Changes to a nanobody designed against a HicA family toxin

The target is a type II toxin-antitoxin system HicA family toxin from Nitrospinota.

Target sequence: MVNFEKTLASMKKNPQGWRIEDVQRMADQESIKWRQGKGSHCLFDFGETILSIPAKRPIKPFYIKQFVKLLETRG

Starting nanobody, numbered sequentially along the chain: DVQLVESGGGLVQPGGSLRLSCAASESTFSGYRMAWYRQGPGEQRELVAVITTKGKARYADSVKGRFTISRDNAKNMVYLLMSNLRPEDTAVYYCNRIYSGPWGQGTQVTVSS

Structure prediction before any mutation:
């Protein structure tokens, strides 16, 4: 239901402390395919853009901010 | 600068219907999923319905089956058709992107006998 958007808002308000599993769960809810890339990176396929996120804990806020922006503008 | 204008609220009896409208600036609306929120007396603002740019909708459980969100991308408009209204739907209704500022003034919906 709207729980996805509530989590999206939480990431937007505070992009610190998120783990790759949180990002993967959000991607699954939006049918965004993802796979293990080289090293610790996970690749998220938004279509025209592929976002590569290092899975080291916690994820740096820079990557959470980019993830949020791509989700906000996704059809 | 006012970027969001909500309208269409009013006083309605339980079981009634209302249609809310939201006029947004192109910069607020274009390319973004849009949402309706509501804030009841003494409550925090809560997400009610969301619509993606291509028209996929999600609803809070409390309104699913009674409310319908829609959008007109050519006019930068978002709508909320509310049916079978209940007293607990009484609130100020707002539209926006996903928890983005700034907010409009909202439109009051009051459901009472």
């Amino acid at each position: 239901m709207v729980n996805f958007e509530k989590t999206l808002a939480s990431m937007k308000k505070n992009p610190q402390g998120w783990r790759i599993e949180d990002v993967q769960r959000m991607a699954d809810q939006e049918s965004i395919k993802w796979r293990q890339g080289k090293g610790s990176h996970c690749l998220f396929d938004f279509g025209e853009t592929i976002l590569s996120i290092p899975a080291k804990r916690p994820i740096k806020p820079f990557y959470i901010k980019q993830f949020v922006k791509l989700l906000e503008t996704r059809g | 600068d006012v970027q969001l204008v909500e309208s269409g609220g009013g006083l309605v009896q339980p079981g009634g219907s209302l249609r809310l409208s939201c006029a947004a600036s192109e910069s607020t609306f274009s390319g973004y999923r849009m949402a309706w929120y509501r804030q009841g007396p003494g409550e925090q603002r809560e997400l009610v319905a969301v619509i993606t740019t291509k028209g996929k909708a999600r609803y809070a459980d409390s309104v699913k089956g009674r409310f319908t969100i829609s959008r007109d991308n050519a006019k930068n408009m978002v709508y909320l058709l509310m049916s079978n209204l209940r007293p607990e739907d009484t609130a100020v209704y707002y539209c926006n992107r996903i928890y983005s500022g700034p907010w409009g003034q909202g439109t009051q919906v009051t459901v009472s006998s």

Both the structures and the binding outcomes are computational estimates, and none has been measured.

The Thr28Ile + Tyr99Arg mutant is built from the starting nanobody, the first template, and is predicted to be the weaker binder. Thr28 in CDR1 has no consistent contact with the target, while Tyr99 in CDR3 rests against target Ala9. The mutant cannot be placed reliably on the target, so its contacts are unknown. Losing the aromatic ring beside Ala9 is a plausible cause, though the two changes are not separated.

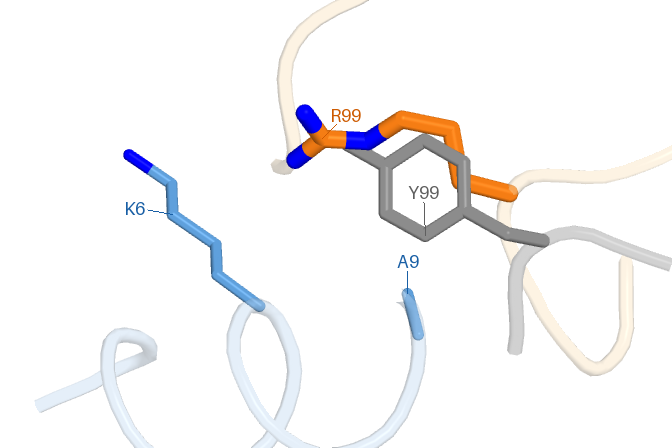
Tyr99Arg is overlaid on the template's pose near target Lys6 and Ala9, with the old side chain gray, the new one orange and target residues blue. The close-ups each come from a single predicted structure, whose polar contacts are dashed; a bond that most other predictions lack is treated as absent in the text.

Predicted binding with Ile98Tyr + Tyr99Arg worsens sharply. In the template, CDR3 Ile98 lies against Glu5, Leu8 and Ala9 on a target helix, and its backbone hydrogen-bonds to target Lys12. No dependable binding arrangement emerges for the mutant. A bulky ring followed by a long, charged side chain may fit this helical surface poorly.

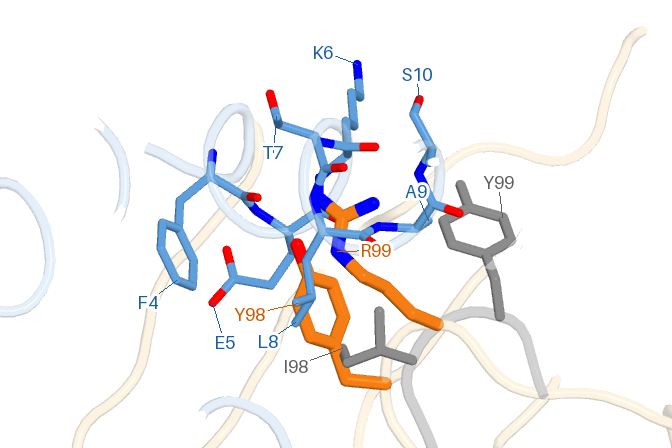
Ile98Tyr + Tyr99Arg is overlaid on the template's pose beside target Phe4 through Ser10.

Computed affinity following Arg33Asn + Tyr99Ile turns out far lower. Arg33 in CDR1 forms salt bridges with target Glu5 and Glu30, and its backbone hydrogen-bonds to that of target Glu72. The mutant's position is uncertain, but a short, neutral asparagine cannot replace those salt bridges. Removing the Tyr99 ring from target Ala9 may add to the loss.

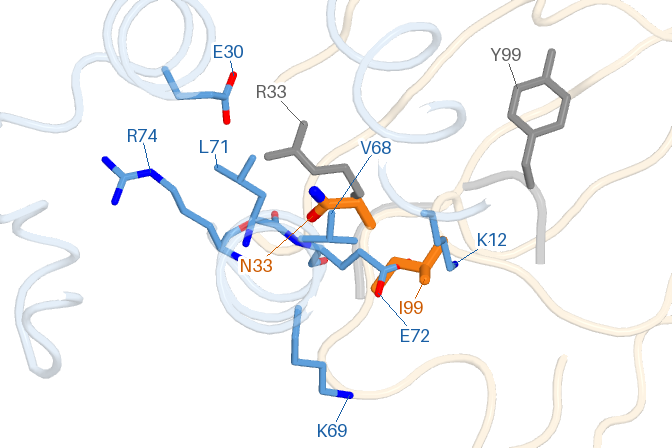
Arg33Asn + Tyr99Ile is overlaid on the template's pose, with target residues including Lys12, Glu30 and Glu72.

The modelled interface for Thr53Phe + Ser100Gly is likely better than that of the template. Thr53 in CDR2 only grazes target Arg74 and Gly75, Ser100 in CDR3 only grazes target Lys12, and neither replacement makes a lasting contact. However, binder Tyr99 gains packing against target Lys12 and Lys13 and a backbone hydrogen bond to Lys12, while binder Tyr32 loses its hydrogen bond to target Lys69. Glycine may let CDR3 settle closer to the helix, although neither change is tested alone. This mutant becomes the template.

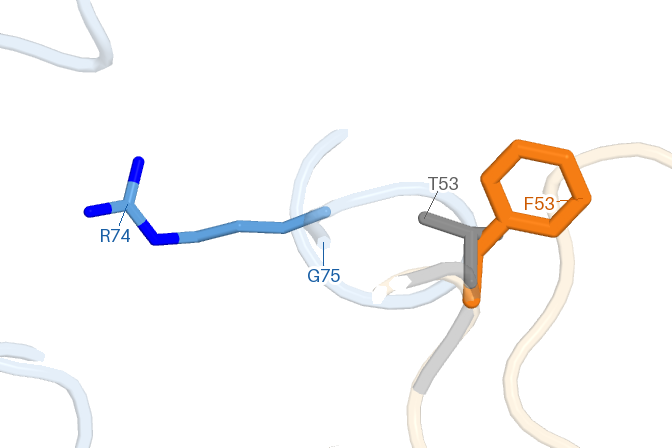
Thr53Phe is shown with target Arg74 and Gly75.

The Arg58Asn mutant, built from this new template, is predicted to be much the weaker binder. Arg58 in CDR2 lies against target Met1, Phe4 and Glu5 and forms salt bridges with Glu5 and Glu30. With asparagine, the nanobody has no well-defined placement. This template appears to depend on a second positive side chain, alongside Arg33, at the target's glutamates.

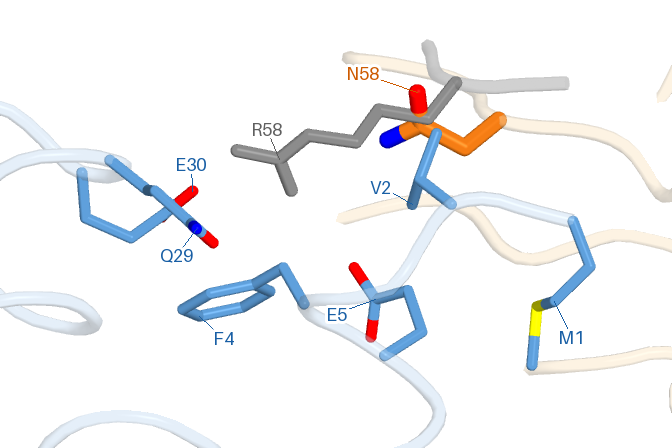
Arg58Asn is shown with target residues including Met1, Phe4, Glu5 and Glu30.

Modelled binding with Thr52Gln worsens greatly. Thr52 in CDR2 sits against Gly75, the last residue of the target chain, and hydrogen-bonds to its backbone. The mutant yields no trustworthy complex. Glutamine can also form hydrogen bonds, so the result suggests that the short reach or branched shape of threonine matters here.

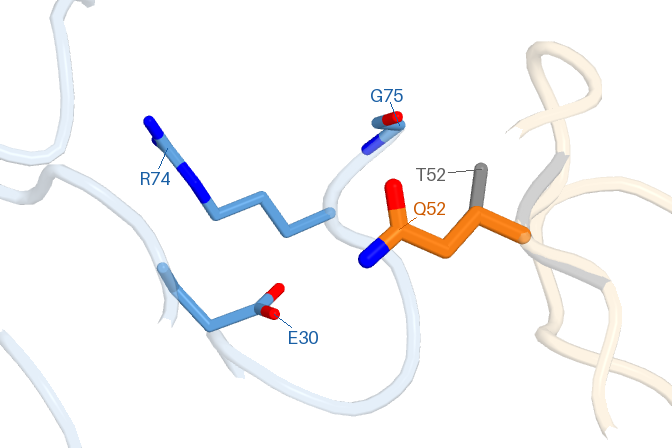
Thr52Gln is overlaid on the template's pose near target Glu30, Arg74 and Gly75.

Expected affinity following Tyr32Leu + Tyr59Met is far lower. Tyr32 in CDR1 covers target Glu72 and Thr73, and Tyr59 in CDR2 shares a backbone hydrogen bond with target Met1. The mutant's contacts cannot be assigned. Leucine lacks the flat face of tyrosine, whereas methionine could in principle keep a backbone bond, but either change may contribute.

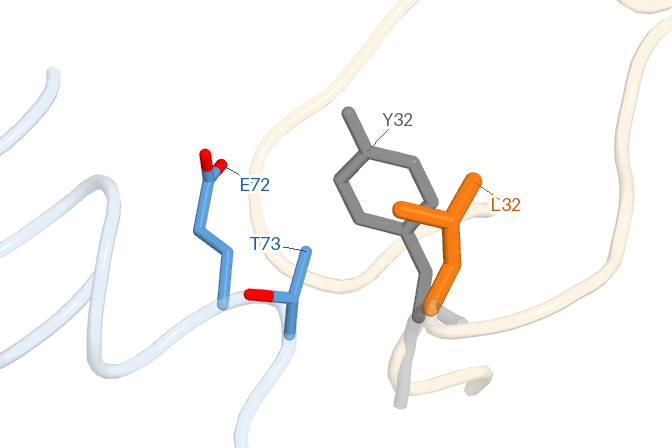
Tyr32Leu is overlaid on the template's pose beside target Glu72 and Thr73.

The predicted interface for Tyr32Ala is likely far worse than that of the template. Alanine leaves only a methyl group where the ring meets target Glu72 and Thr73, and the nanobody no longer adopts a clear position. This single change points to the tyrosine's packing as an important support, even without its earlier bond to target Lys69.

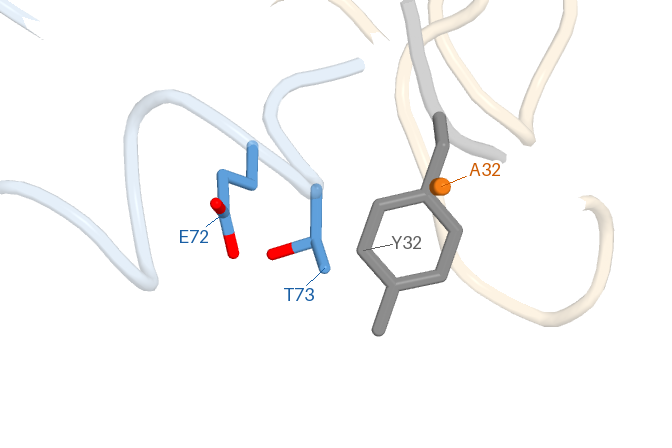
Tyr32Ala is shown with target Glu72 and Thr73.

Built from the same template, the Lys56Arg mutant is predicted to be the stronger binder. Lys56 in CDR2 has no stable partner on the target, whereas Arg56 forms a salt bridge with target Glu30 and a hydrogen bond to the backbone of target Gly75. The longer reach and broad guanidinium group of arginine probably allow both at once. These gains apparently outweigh two new approaches of like charges, binder Arg56 to target Arg74 and binder Arg97 to target Lys12. The change is carried forward.

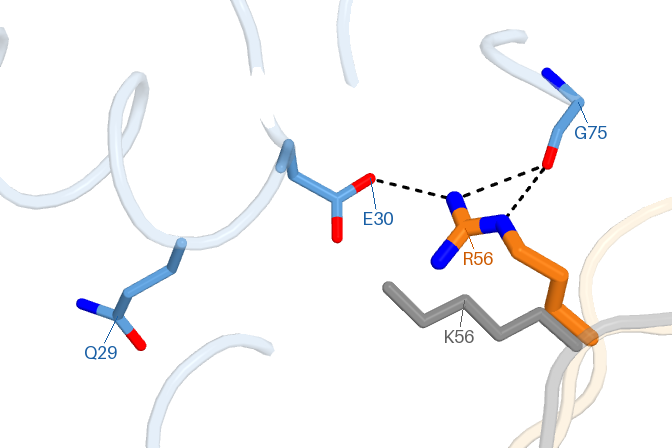
Lys56Arg is shown with target Gln29, Glu30 and Gly75.

Computed binding with Arg58Asn + Gly100Asp worsens steeply. Asn58 still touches target Met1 but gives up the arginine's other contacts, including salt bridges to target Glu5 and Glu30 and a hydrogen bond to the backbone of Gln29. Asp100 gains a salt bridge with target Lys12 but sits near the like charge of target Glu72, and binder Tyr99 loses its hold on target Lys12 and Lys13. The new salt bridge seems a poor exchange for these disturbances in both loops.

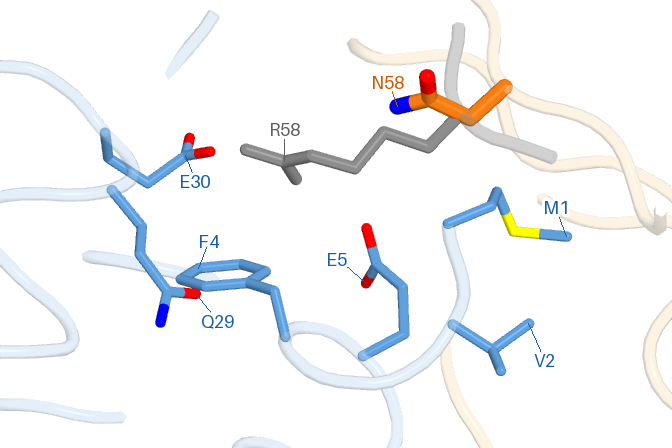
Arg58Asn is shown with target residues including Met1, Glu5, Gln29 and Glu30.

Predicted affinity following Phe53Ser + Arg58Asn + Tyr59Phe turns out higher. Phe53, which in this template has come to lie against target Thr73, Arg74 and Gly75, gives way to a serine that only brushes them. Asn58 again lacks the salt bridges, but it rests on target Met1 and hydrogen-bonds to its backbone. Phe59 adds a backbone bond to the same residue, which Tyr59 in this template hardly reaches. Asparagine may be tolerated here because Arg56 now engages target Glu30 and Gly100 is intact. No single change can be credited, and all three enter the template.

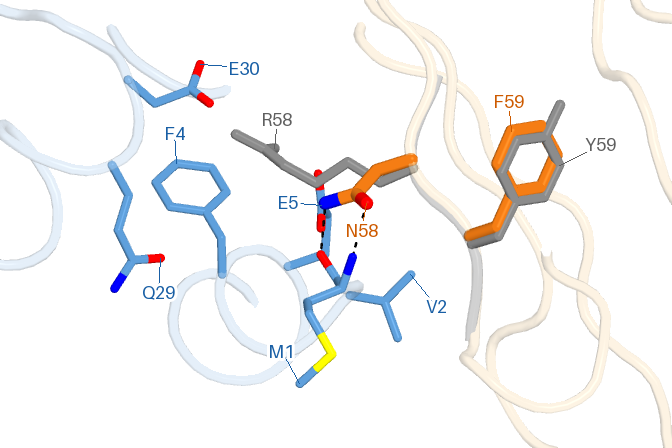
Arg58Asn + Tyr59Phe is shown with target residues including Met1, Val2, Glu5 and Glu30.

The computed interface for Tyr99Ile is likely far worse than that of the template. Tyr99 spans target Ala9, Lys12 and Lys13, with a backbone hydrogen bond to Lys12, and the mutant finds no convincing fit. Isoleucine is hydrophobic but shorter and branched, so it probably cannot cover the alanine and the lysine side chains as the ring does.

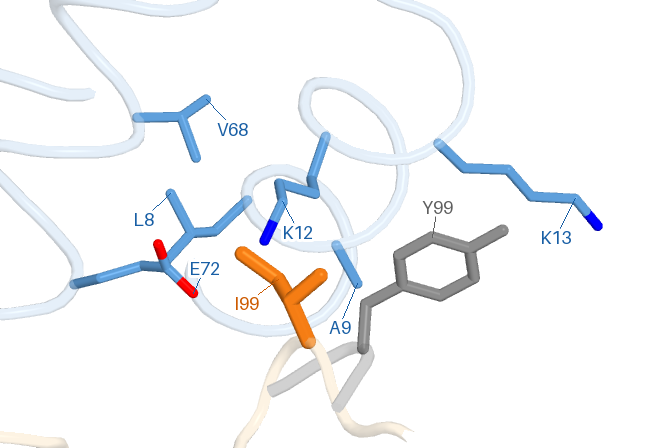
Tyr99Ile is shown with target residues including Ala9, Lys12 and Lys13.

The Lys54Arg + Ile98Arg mutant is expected to bind far more weakly than the template, and it sits differently on the target. In CDR2, Lys54 leans on target Gly75, whereas Arg54 forms a salt bridge with target Asp45 and a hydrogen bond to the backbone of target Gly47. Arg98 pairs with target Glu5 and Glu30, abandoning the isoleucine's contacts with target Leu8, Ala9 and Lys12. The new charge pairs apparently do not make up for the original fit.

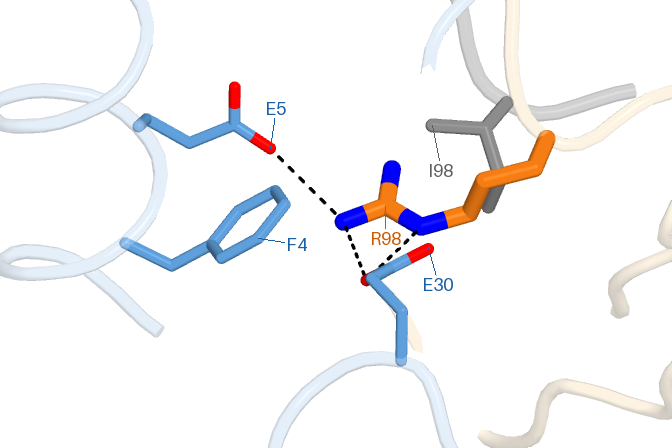
Ile98Arg is shown near target Phe4, Glu5 and Glu30, with the template overlaid on the mutant's pose.

Predicted binding with Tyr32Asp + Arg33Asp worsens severely, and the mutant's placement is unresolved. The changes remove the ring beside target Glu72 and Thr73, along with the arginine that touches target Phe4 and bridges Glu5 and Glu30. Two carboxylates facing these acidic target residues would probably be repelled.

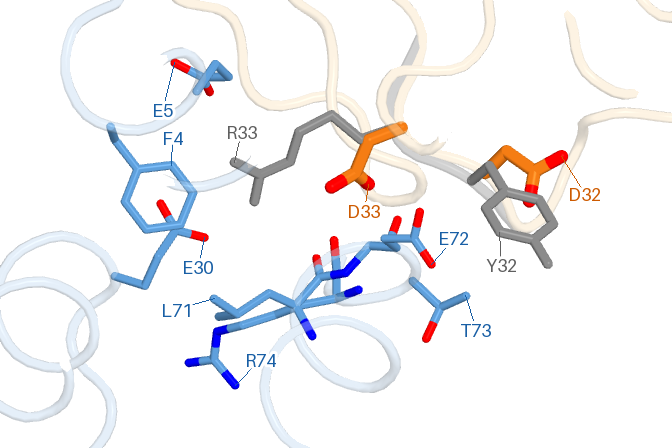
Tyr32Asp + Arg33Asp is overlaid on the template's pose, with target residues including Glu5, Glu30 and Glu72.

Modelled affinity following Gly31Ser + Tyr32His turns out lower. In CDR1, Ser31 skims target Glu72 and Thr73 just as glycine does, and His32 lies against the same pair as tyrosine. The contacts therefore do not explain the loss. It is milder than with Tyr32Ala, which is consistent with a smaller ring partly replacing tyrosine.

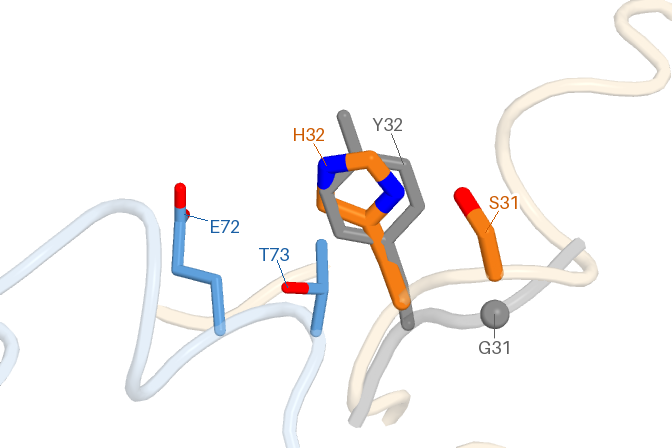
Gly31Ser + Tyr32His is shown with target Glu72 and Thr73.

The predicted interface for Asn58Lys is likely about equal to that of the template. Lysine gives up the asparagine's contacts with target Met1, lies along target Glu5 and restores salt bridges to Glu5 and Glu30. With Arg33 and Arg56 already serving this acidic patch, the two sets of contacts seem to be of similar value. The template keeps Asn58.

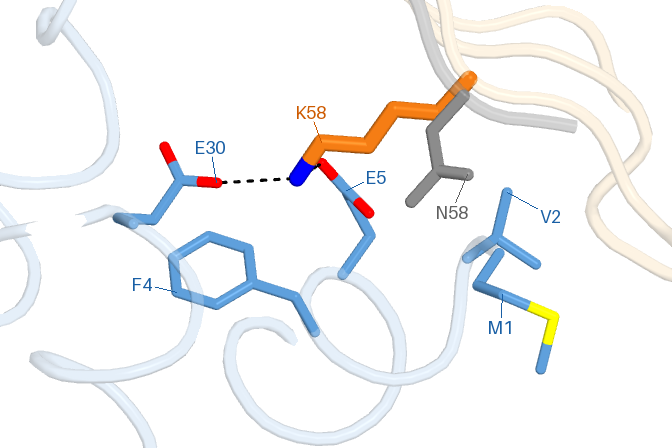
Asn58Lys is shown with target residues including Met1, Glu5 and Glu30.

The Arg33Lys + Val50Leu mutant, built from the template, is computed to be by far the weaker binder, and no reliable complex emerges. Lysine keeps the charge but lacks the guanidinium group with which Arg33 bridges target Glu5 and Glu30. Leucine adds bulk where CDR2 Val50 meets target Glu5. Altered salt-bridge geometry, crowding or both could be responsible.

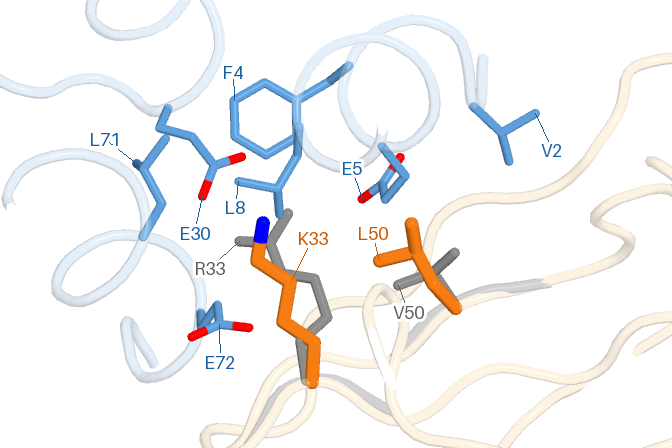
Arg33Lys + Val50Leu is overlaid on the template's pose, with target residues including Phe4, Glu5 and Glu30.

Predicted binding with Phe59Tyr holds at about the same level. Both residues make the same backbone hydrogen bond with target Met1, so the hydroxyl appears to matter little. This also suggests that Tyr59Phe is not the main source of the earlier triple mutant's gain. The template keeps Phe59.

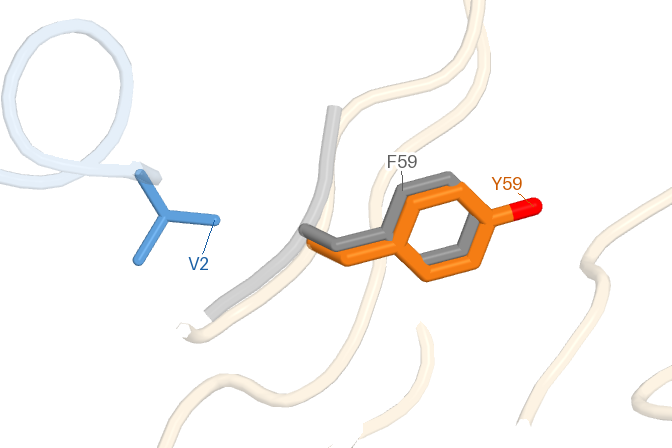
Phe59Tyr is shown with target Val2.

The best design overall carries Thr53Ser + Lys56Arg + Arg58Asn + Tyr59Phe + Ser100Gly relative to the starting nanobody. It is predicted to bind far better than the start, and its interface is modelled with confidence.

Final sequence: DVQLVESGGGLVQPGGSLRLSCAASESTFSGYRMAWYRQGPGEQRELVAVITSKGRANFADSVKGRFTISRDNAKNMVYLLMSNLRPEDTAVYYCNRIYGGPWGQGTQVTVSS

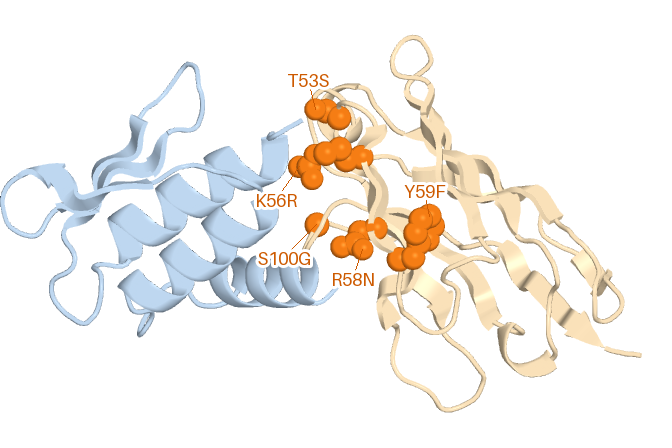
The final complex is shown with the target pale blue, the nanobody pale orange and the side chains that differ from the start as orange spheres.

The predictions favor a binder that brings positive charge to target Glu5 and Glu30. Binder Arg33 engages both, and arginine serves better than lysine at position 56, where it links target Glu30 and Gly75. In the final design, position 58 can be either an asparagine directed at target Met1 or a lysine directed at the glutamates. That freedom depends on context, since asparagine fares badly in the template that lacks Arg56 and in the mutant that carries Asp100.

Around these charges, the predictions favor Tyr32 against target Glu72 and Thr73, and Ile98 and Tyr99 along the target helix from Glu5 to Lys13, followed by glycine at binder position 100. The short, polar Thr52 holds target Gly75, with binder Lys54 alongside. Binder Leu47 and Val50 supply nonpolar packing at target Glu5, though neither is tested alone, and position 59 bonds through its backbone as either phenylalanine or tyrosine. The predictions disfavor removing the rings at binder positions 32 and 99 and lengthening Thr52 to glutamine. They also disfavor every tested combination that replaces Arg33 or Ile98 or places aspartate near the target's glutamates, even when it creates new salt bridges.